The target is a DUF4367 domain-containing protein from Paenibacillus.

Target sequence: MICILLAFTVHPVVHAEPVHDKKPEVGYGYDAPLRIKKPIHPEVPKSWRLETKKFENSILLAYFDSDDNDLIMTIFEENRRSMVPVAQSEQTVINNTTYSFYPWKSKQRGWVLRWVKGDVYFEMSSFTLNVDEMITIAETITKQVKE

Starting binder: MDEEEEEEIEELKRRIINRVLALGVFLEYALSQPDTTEEKKEKHRKKFLDILDDLVEFYPEYEPLKEEVKKMKIEDLKDLVKIVIKRVAKLRDQ

Computed backbone of the complex, before any changes:
Amino acid sequence: MICILLAFTVHPVVHAEPVHDKKPEVGYGYDAPLRIKKPIHPEVPKSWRLETKKFENSILLAYFDSDDNDLIMTIFEENRRSMVPVAQSEQTVINNTTYSFYPWKSKQRGWVLRWVKGDVYFEMSSFTLNVDEMITIAETITKQVKE
Amino acid sequence: MDEEEEEEIEELKRRIINRVLALGVFLEYALSQPDTTEEKKEKHRKKFLDILDDLVEFYPEYEPLKEEVKKMKIEDLKDLVKIVIKRVAKLRDQ
């Protein structure tokens, strides 16, 4: 199964130049959060099945094992520029992107990996992948988000 | 409770809500697939119930809905899961 890679269409309002006497449009283009119009797909094994769900302010990507229909990984993609610190999280920096991760503290063991690139916040969760696998996959998303 | 502690609790709630939505979407998908065995569907219901336990700790008004998910016949469960997803998504968007 081939992962569908959708081009991320970014409205370039993040680096908007000053525009004289266009405050309503500049305000919307400058201060308005960027909407994620299409999901940004990681590079994953072809055998993984994908289900996508749009919510009001985010997109969920859910990846399943094609053999067992078991959940492998989920990714929320949100229009958000920051993340709230989590106690006991660890961080690694790769190519100027900070990946923050911590274990689940509930009955379901696993990892949560969070990062921000541009105006998009990403939250990846898995019960079955280790952190190194998750970061490797996350990098394939990050490289698609230019500036 | 100070502002940093409140922010950590709100992040934990958001994480739990996101996980409920993810496992809910997964369960709805699995229930829709003709090649998913009943044993596998029940395994996925169990995973969903486990995260609903976490949700109820912060949102006890969801206890009756969790109990409905637990006792619903598997052939009728998909429509209930859709309802749970819709209601929990509203928590996320508040």

Nothing here rests on binding measurements; every structure and effect is a prediction.

The first trial mutated the binder's Glu7 to Arg, Leu21 to Phe, Asp54 to Ala and Arg92 to Pro, and was predicted to bind far worse than the template, the best design so far. No reliable pose emerged. Glu7 and Asp54 had only grazed the target, but Leu21 in helix 1 had rested against the target's Phe55, and Arg92 in helix 4 had engaged its Ser58, Phe76 and Glu78. Proline cannot supply arginine's polar contacts and strains a helix, making it one plausible culprit.

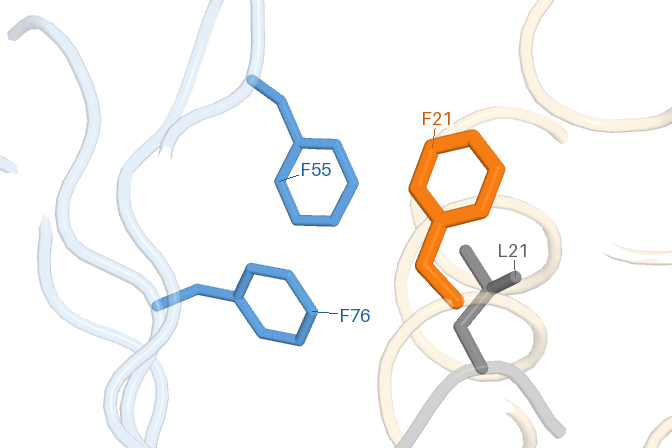
Leu21 to Phe beside the target's Phe55 and Phe76, with the old side chain gray, the new one orange and target residues blue. In every panel, a dashed line is a polar contact in that particular model; the discussion ignores those that don't recur across predictions.

With Arg14 to Val, Leu21 to Ile, Lys40 to Arg and Asp54 to Glu, affinity was expected to fall steeply, and the model could not place the binder. Lys40 in helix 2 had hydrogen-bonded to the backbone of the target's Asp68, a role arginine could in principle fill. Valine and isoleucine branch close to the backbone and may have suited helix 1 poorly.

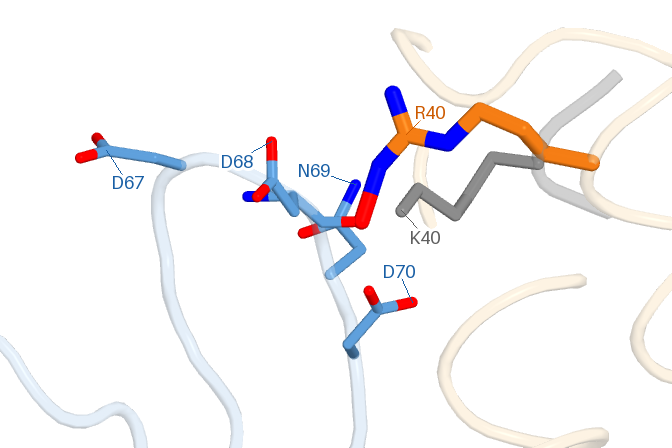
Lys40 to Arg near the target's Asp67, Asp68, Asn69 and Asp70.

The computed effect of Glu11 to Ile with Leu21 to Phe was a large reduction in binding. Again there was no dependable pose. Glu11 had touched the target's Val84 and formed a salt bridge with its Arg114, though it also lay near the like-charged Glu123. Losing that bridge, or fitting a rigid ring at position 21, could have been responsible.

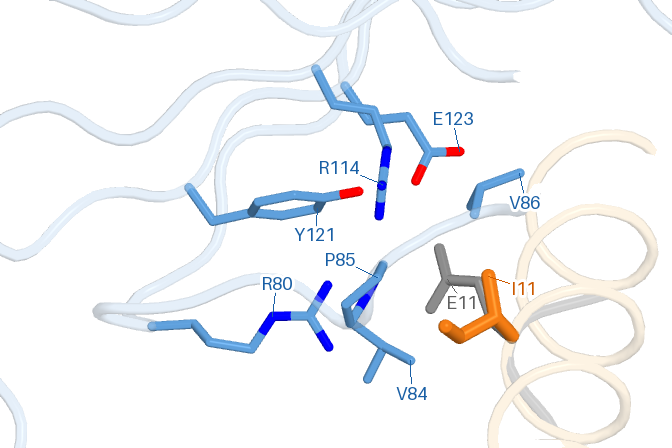
Glu11 to Ile, laid onto the earlier pose, with the target's Val84, Arg114 and Glu123.

Ala22 to His with Ala89 to Val came out as probably much looser than the template, with no settled binding mode. Ala22 had sat against the target's Thr74, and Ala89 against its Phe55. An alanine in direct contact often leaves little spare room, so crowding was a reasonable guess.

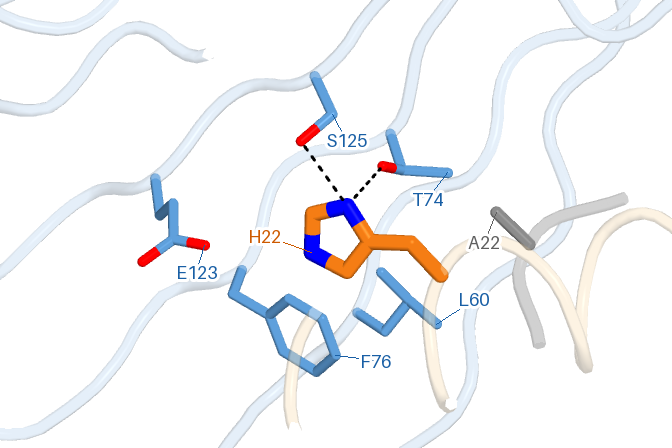
Ala22 to His among the target's Leu60, Thr74, Phe76, Glu123 and Ser125.

Val25 to Ile and Phe26 to Tyr were evaluated together and hurt predicted binding badly. Ile25 still met the target's Lys53 and Leu60. Tyr26 kept the ring's contacts with the target's Phe64, Asn69, Asp70 and Leu71 and added hydrogen bonds to the Asn69 and Asp70 backbone, while the binder's Arg14 gained one to the target's Tyr30. These contacts did not explain the decline.

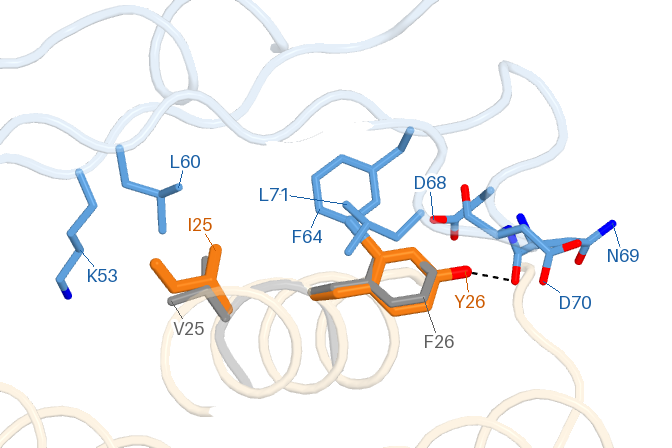
Phe26 to Tyr and Val25 to Ile with the target's Lys53, Leu60, Phe64, Asn69, Asp70 and Leu71.

Changing Arg14, Asn18 and Arg19 to Gln and Val25 to Leu made the modelled binder bind worse. Gln14 made no lasting contact, while the other mutated residues kept their partners, including the target's Phe76 and Glu123 for Gln18, and Trp104 and Phe127 for Gln19. The binder shifted, however. Its Glu8 found the target's Lys105, but its Glu11 traded the target's Val84 and Arg114 for Tyr102, perhaps a poor exchange.

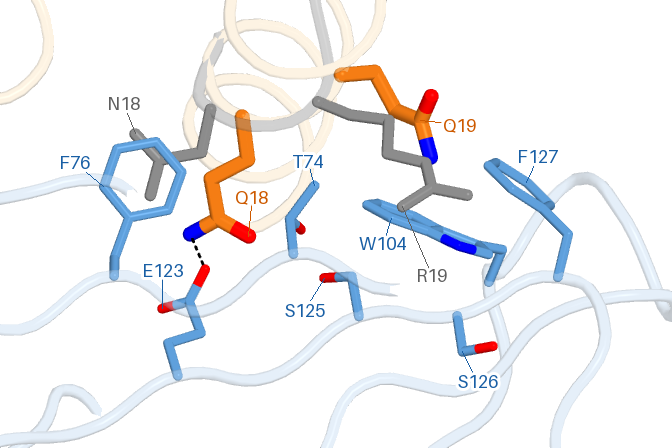
Arg19 to Gln and Asn18 to Gln with the target's Phe76, Trp104, Glu123 and Phe127.

When the binder carried Leu21 to Trp and Lys40 to Glu, predicted affinity dropped sharply and no credible pose remained. Tryptophan needs much more room than leucine beside the target's Phe55. Glutamate cannot donate lysine's hydrogen bond, and would bring negative charge to the target's acidic loop around Asp68. Either might have sufficed.

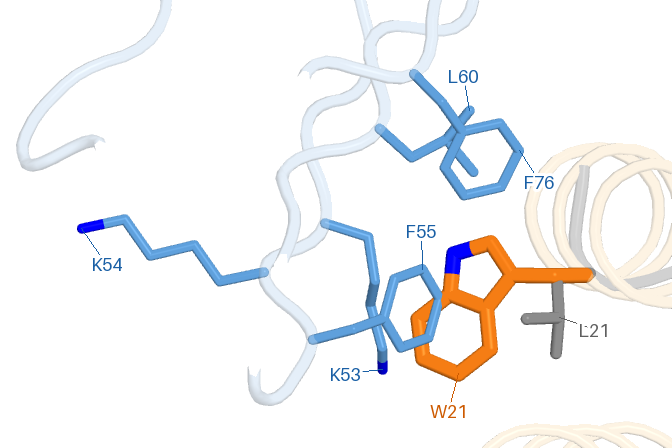
Leu21 to Trp, laid onto the earlier pose, with the target's Lys53, Phe55, Leu60 and Phe76.

Judged against the template, Leu21 to Met, Tyr29 to Leu, Asp54 to Leu and Arg92 to Met greatly reduced computed binding. The complex could not be modelled with any certainty. Tyr29 had lain against the target's Glu51 and Phe64 and hydrogen-bonded to its Arg49. Leucine has neither ring nor hydroxyl, and Met92 could not keep the salt bridge to the target's Glu78. Every replacement of Leu21 so far had accompanied a lost pose, though none was tested alone.

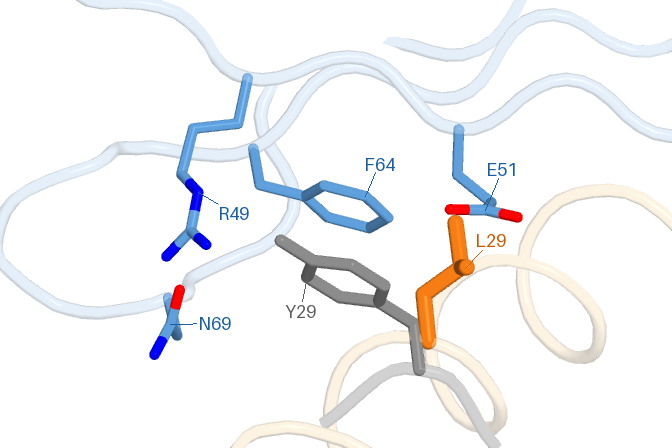
Tyr29 to Leu, laid onto the earlier pose, with the target's Arg49, Glu51, Phe64 and Asn69.

The combination of Ala22 to Arg, Lys47 to Arg, Arg92 to Trp and Asp93 to Ile was flagged as probably far looser. Arg22 reached the target's Thr74, Phe76, Trp104 and Ser125 and paired with its Glu123. Arg47 left the target's Gln108 for Asp70, Trp92 held only a hydrogen bond to its Glu78, and Ile93 stayed against its Glu56. The binder moved, separating its Arg15 and Arg19 from the target's Trp104 and Phe127, respectively. The long Arg22 may have won its contacts by displacing the helix.

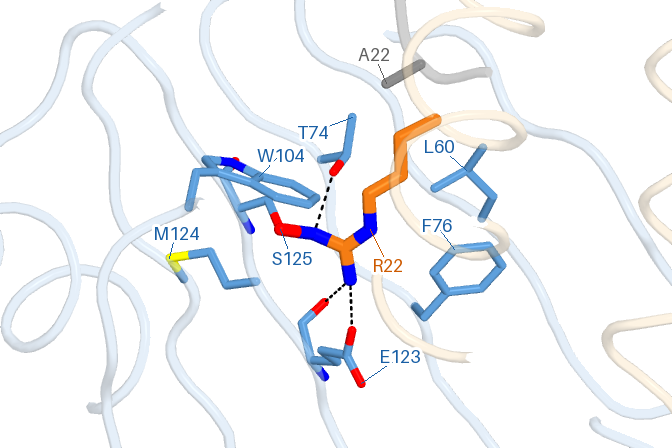
Arg22 replacing Ala22 among the target's Thr74, Phe76, Trp104, Glu123 and Ser125.

Evaluation of Arg15 to Glu with Lys86 to Asn indicated that the pair helped predicted binding, and this design became the template. Arg15 had leaned on the target's Tyr102 and Trp104. Glu15 kept Trp104, met Lys105, and hydrogen-bonded to the Lys105 and Ser106 backbone and to Ser106 itself. A carboxylate plausibly suited this lysine-bearing loop better. In the shifted pose, the binder's Glu11 left the target's Val84, Arg114 and Glu123 for Val86 and Lys105. Asn86 only brushed the target's Lys53 and Phe55, though removing a positive charge there may also have helped.

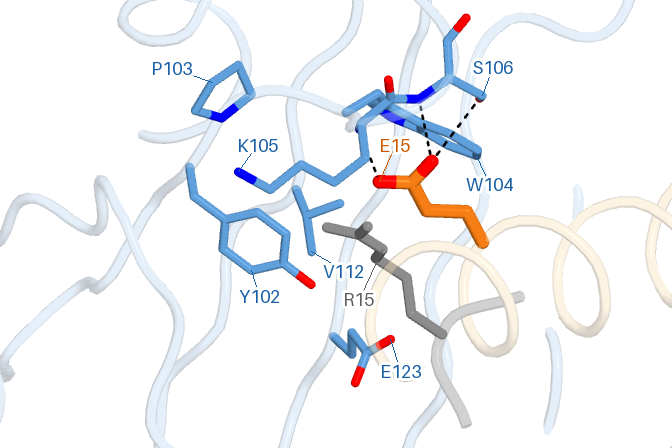
Arg15 to Glu with the target's Tyr102, Trp104, Lys105 and Ser106.

Arg14 to Asn, Ala22 to Glu, Val25 to Ala and Ala89 to Leu made the binder bind much worse in the prediction, leaving no trustworthy pose. In the new template, Arg14 had formed salt bridges with the target's Glu78 and Glu123, which asparagine could not retain. Glu22 put a charge where alanine had touched the target's Leu71, Ala25 offered less surface to its Glu51 and Lys53, and Leu89 added bulk at its Phe55. The causes could not be separated.

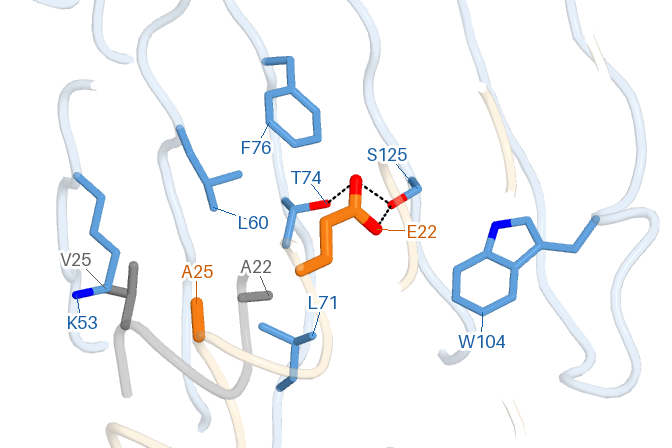
Ala22 to Glu and Val25 to Ala with the target's Lys53, Leu60, Leu71 and Thr74.

With Arg19 to Gln and Phe26 to Trp, expected affinity rose markedly, and both were carried forward. Position 19 exchanged the target's Phe127 for Trp104 and a hydrogen bond to Ser106. Phe26 had touched the target's Phe64 and Asn69; the broader Trp26 spanned Phe64, Asp70, Leu71 and Phe127 and hydrogen-bonded to the Asn69 backbone. The pose adjusted, bringing the binder's Val25 and Tyr29 onto the target's Phe64 and its Leu21 off Phe55. Gln19 had earlier appeared in a weaker design, so any benefit from it may have depended on its neighbours.

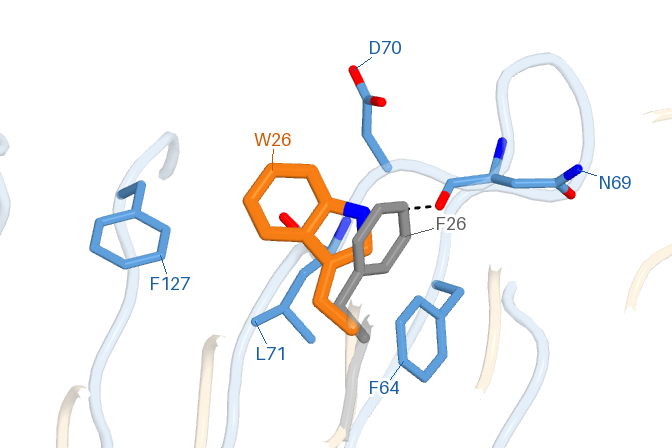
Phe26 to Trp, with the old binder laid onto the new pose, beside the target's Phe64, Asn69, Asp70, Leu71 and Phe127.

The modelled effect of Glu3 to Asp with Trp26 to Leu was roughly neutral, and the template was kept. Position 3 made no steady contact either way. Leu26 retained just the target's Phe64 and Leu71, but as the binder resettled, its Leu21 and Ala22 regained the target's Phe55 and Leu71, possibly compensating. Tryptophan's extra contacts thus appeared dispensable, which cautioned against giving it all the credit for the preceding gain.

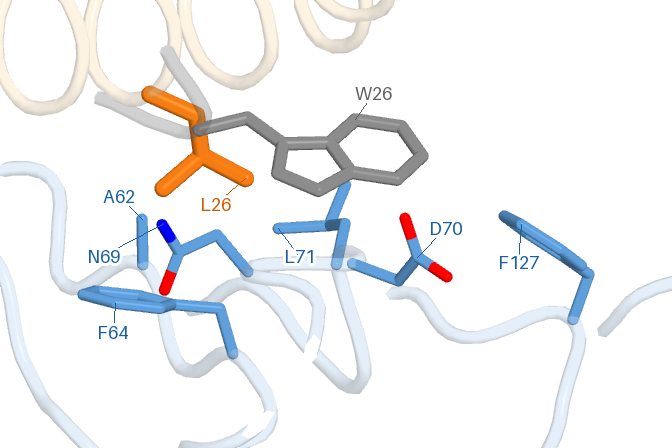
Trp26 to Leu with the target's Phe64, Asn69, Asp70, Leu71 and Phe127.

Leu12 to Gln, Ala30 to Leu, Lys82 to Asp and Ala89 to Glu were together predicted to be tighter, and gave the new template. Position 12 remained out of contact, while Leu30 newly reached the target's Asn69. Lys82 had grazed the target's Lys53, and Asp82 turned that like-charge encounter into a salt bridge. Glu89 kept the target's Phe55 and added a hydrogen bond to Ser58, so this position could accept something larger than alanine. The binder's Gln19 and Ala22 also picked up the target's Gln108 backbone and Phe127, respectively. No single mutation could be credited.

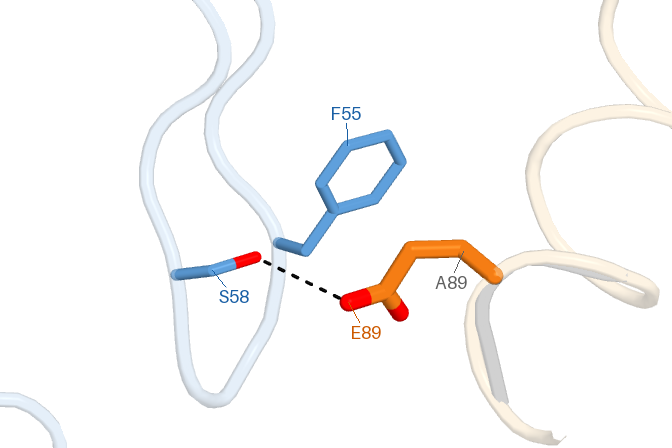
Ala89 to Glu, with the old binder laid onto the new pose, beside the target's Phe55 and Ser58.

Glu8 to Asp with Leu23 to Glu hurt computed binding. Asp8 gained a contact with the target's Lys105, but where Leu23 had rested on the target's Phe127, Glu23 merely skimmed Phe64 and Leu71. The binder shifted, and its Ala22 lost Phe127 too. A charge was probably ill suited to this hydrophobic patch.

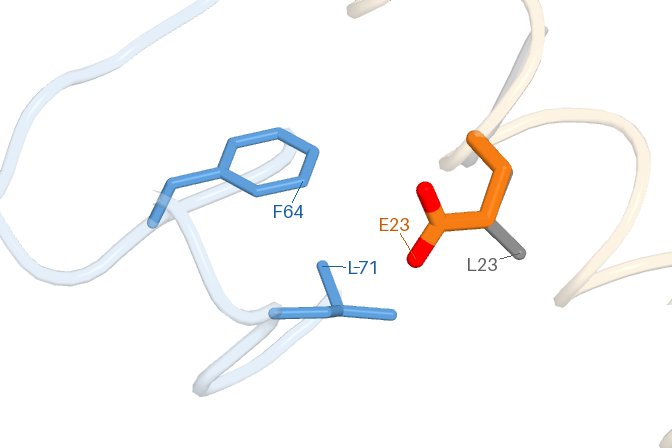
Leu23 to Glu, with the old binder laid onto the new pose, near the target's Phe64 and Leu71.

Ala22 to Gly with Leu23 to Glu made the binder bind far worse in the model. Both positions gave up the target's Phe127 for glancing contacts. In the altered pose, the binder's Gln19 lost its hydrogen bond to the target's Gln108, and Trp26 lost its hold on the target's Asn69 and Asp70. Glycine removes a methyl group and destabilizes helices, which may explain the steeper fall than in the previous trial.

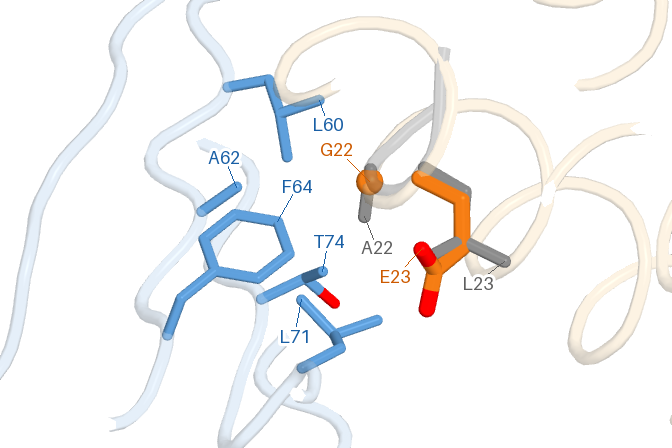
Ala22 to Gly and Leu23 to Glu, with the old binder laid onto the new pose, near the target's Leu60, Ala62, Phe64, Leu71 and Thr74.

The best design overall came from the fourteenth trial and was predicted to bind far better than the start. It carried Leu12 to Gln, Arg15 to Glu, Arg19 to Gln, Phe26 to Trp, Ala30 to Leu, Lys82 to Asp, Lys86 to Asn and Ala89 to Glu.

Final binder: MDEEEEEEIEEQKREIINQVLALGVWLEYLLSQPDTTEEKKEKHRKKFLDILDDLVEFYPEYEPLKEEVKKMKIEDLKDLVDIVINRVEKLRDQ

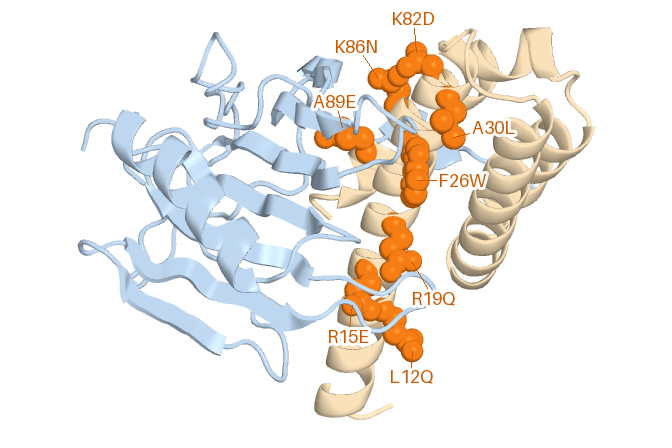
The final complex, with the target pale blue, the binder pale orange and side chains that differ from the start as orange spheres.

For this target, the predictions favored a largely hydrophobic face on binder helix 1: Leu21 against the target's Phe76, Ala22 and Leu23 against its Phe127, Val25 against its Lys53, Trp or Leu at 26 over its Phe64 and Leu71, and Tyr29 against its Glu51, Phe64 and Asn69. Around this they favored polar partners, with the binder's Glu15 and Gln19 at the target loop from Trp104 to Gln108, and Asn18 at the target's Glu123. In helices 2 and 4, the best design matched Lys40 to the target's Asp68 and Asp70, Asp54 to its Lys107, Asp82 to its Lys53, Glu89 to its Phe55 and Ser58, and Arg92 to its Glu78 and Glu123.

The predictions argued against replacing the binder's Leu21, enlarging Ala22 or reducing it to glycine, putting an acid at position 23, and giving up the positive charge at 40 or 92. Because mutations always came in groups, these preferences remained inferences, and extra contacts alone did not guarantee better predicted binding.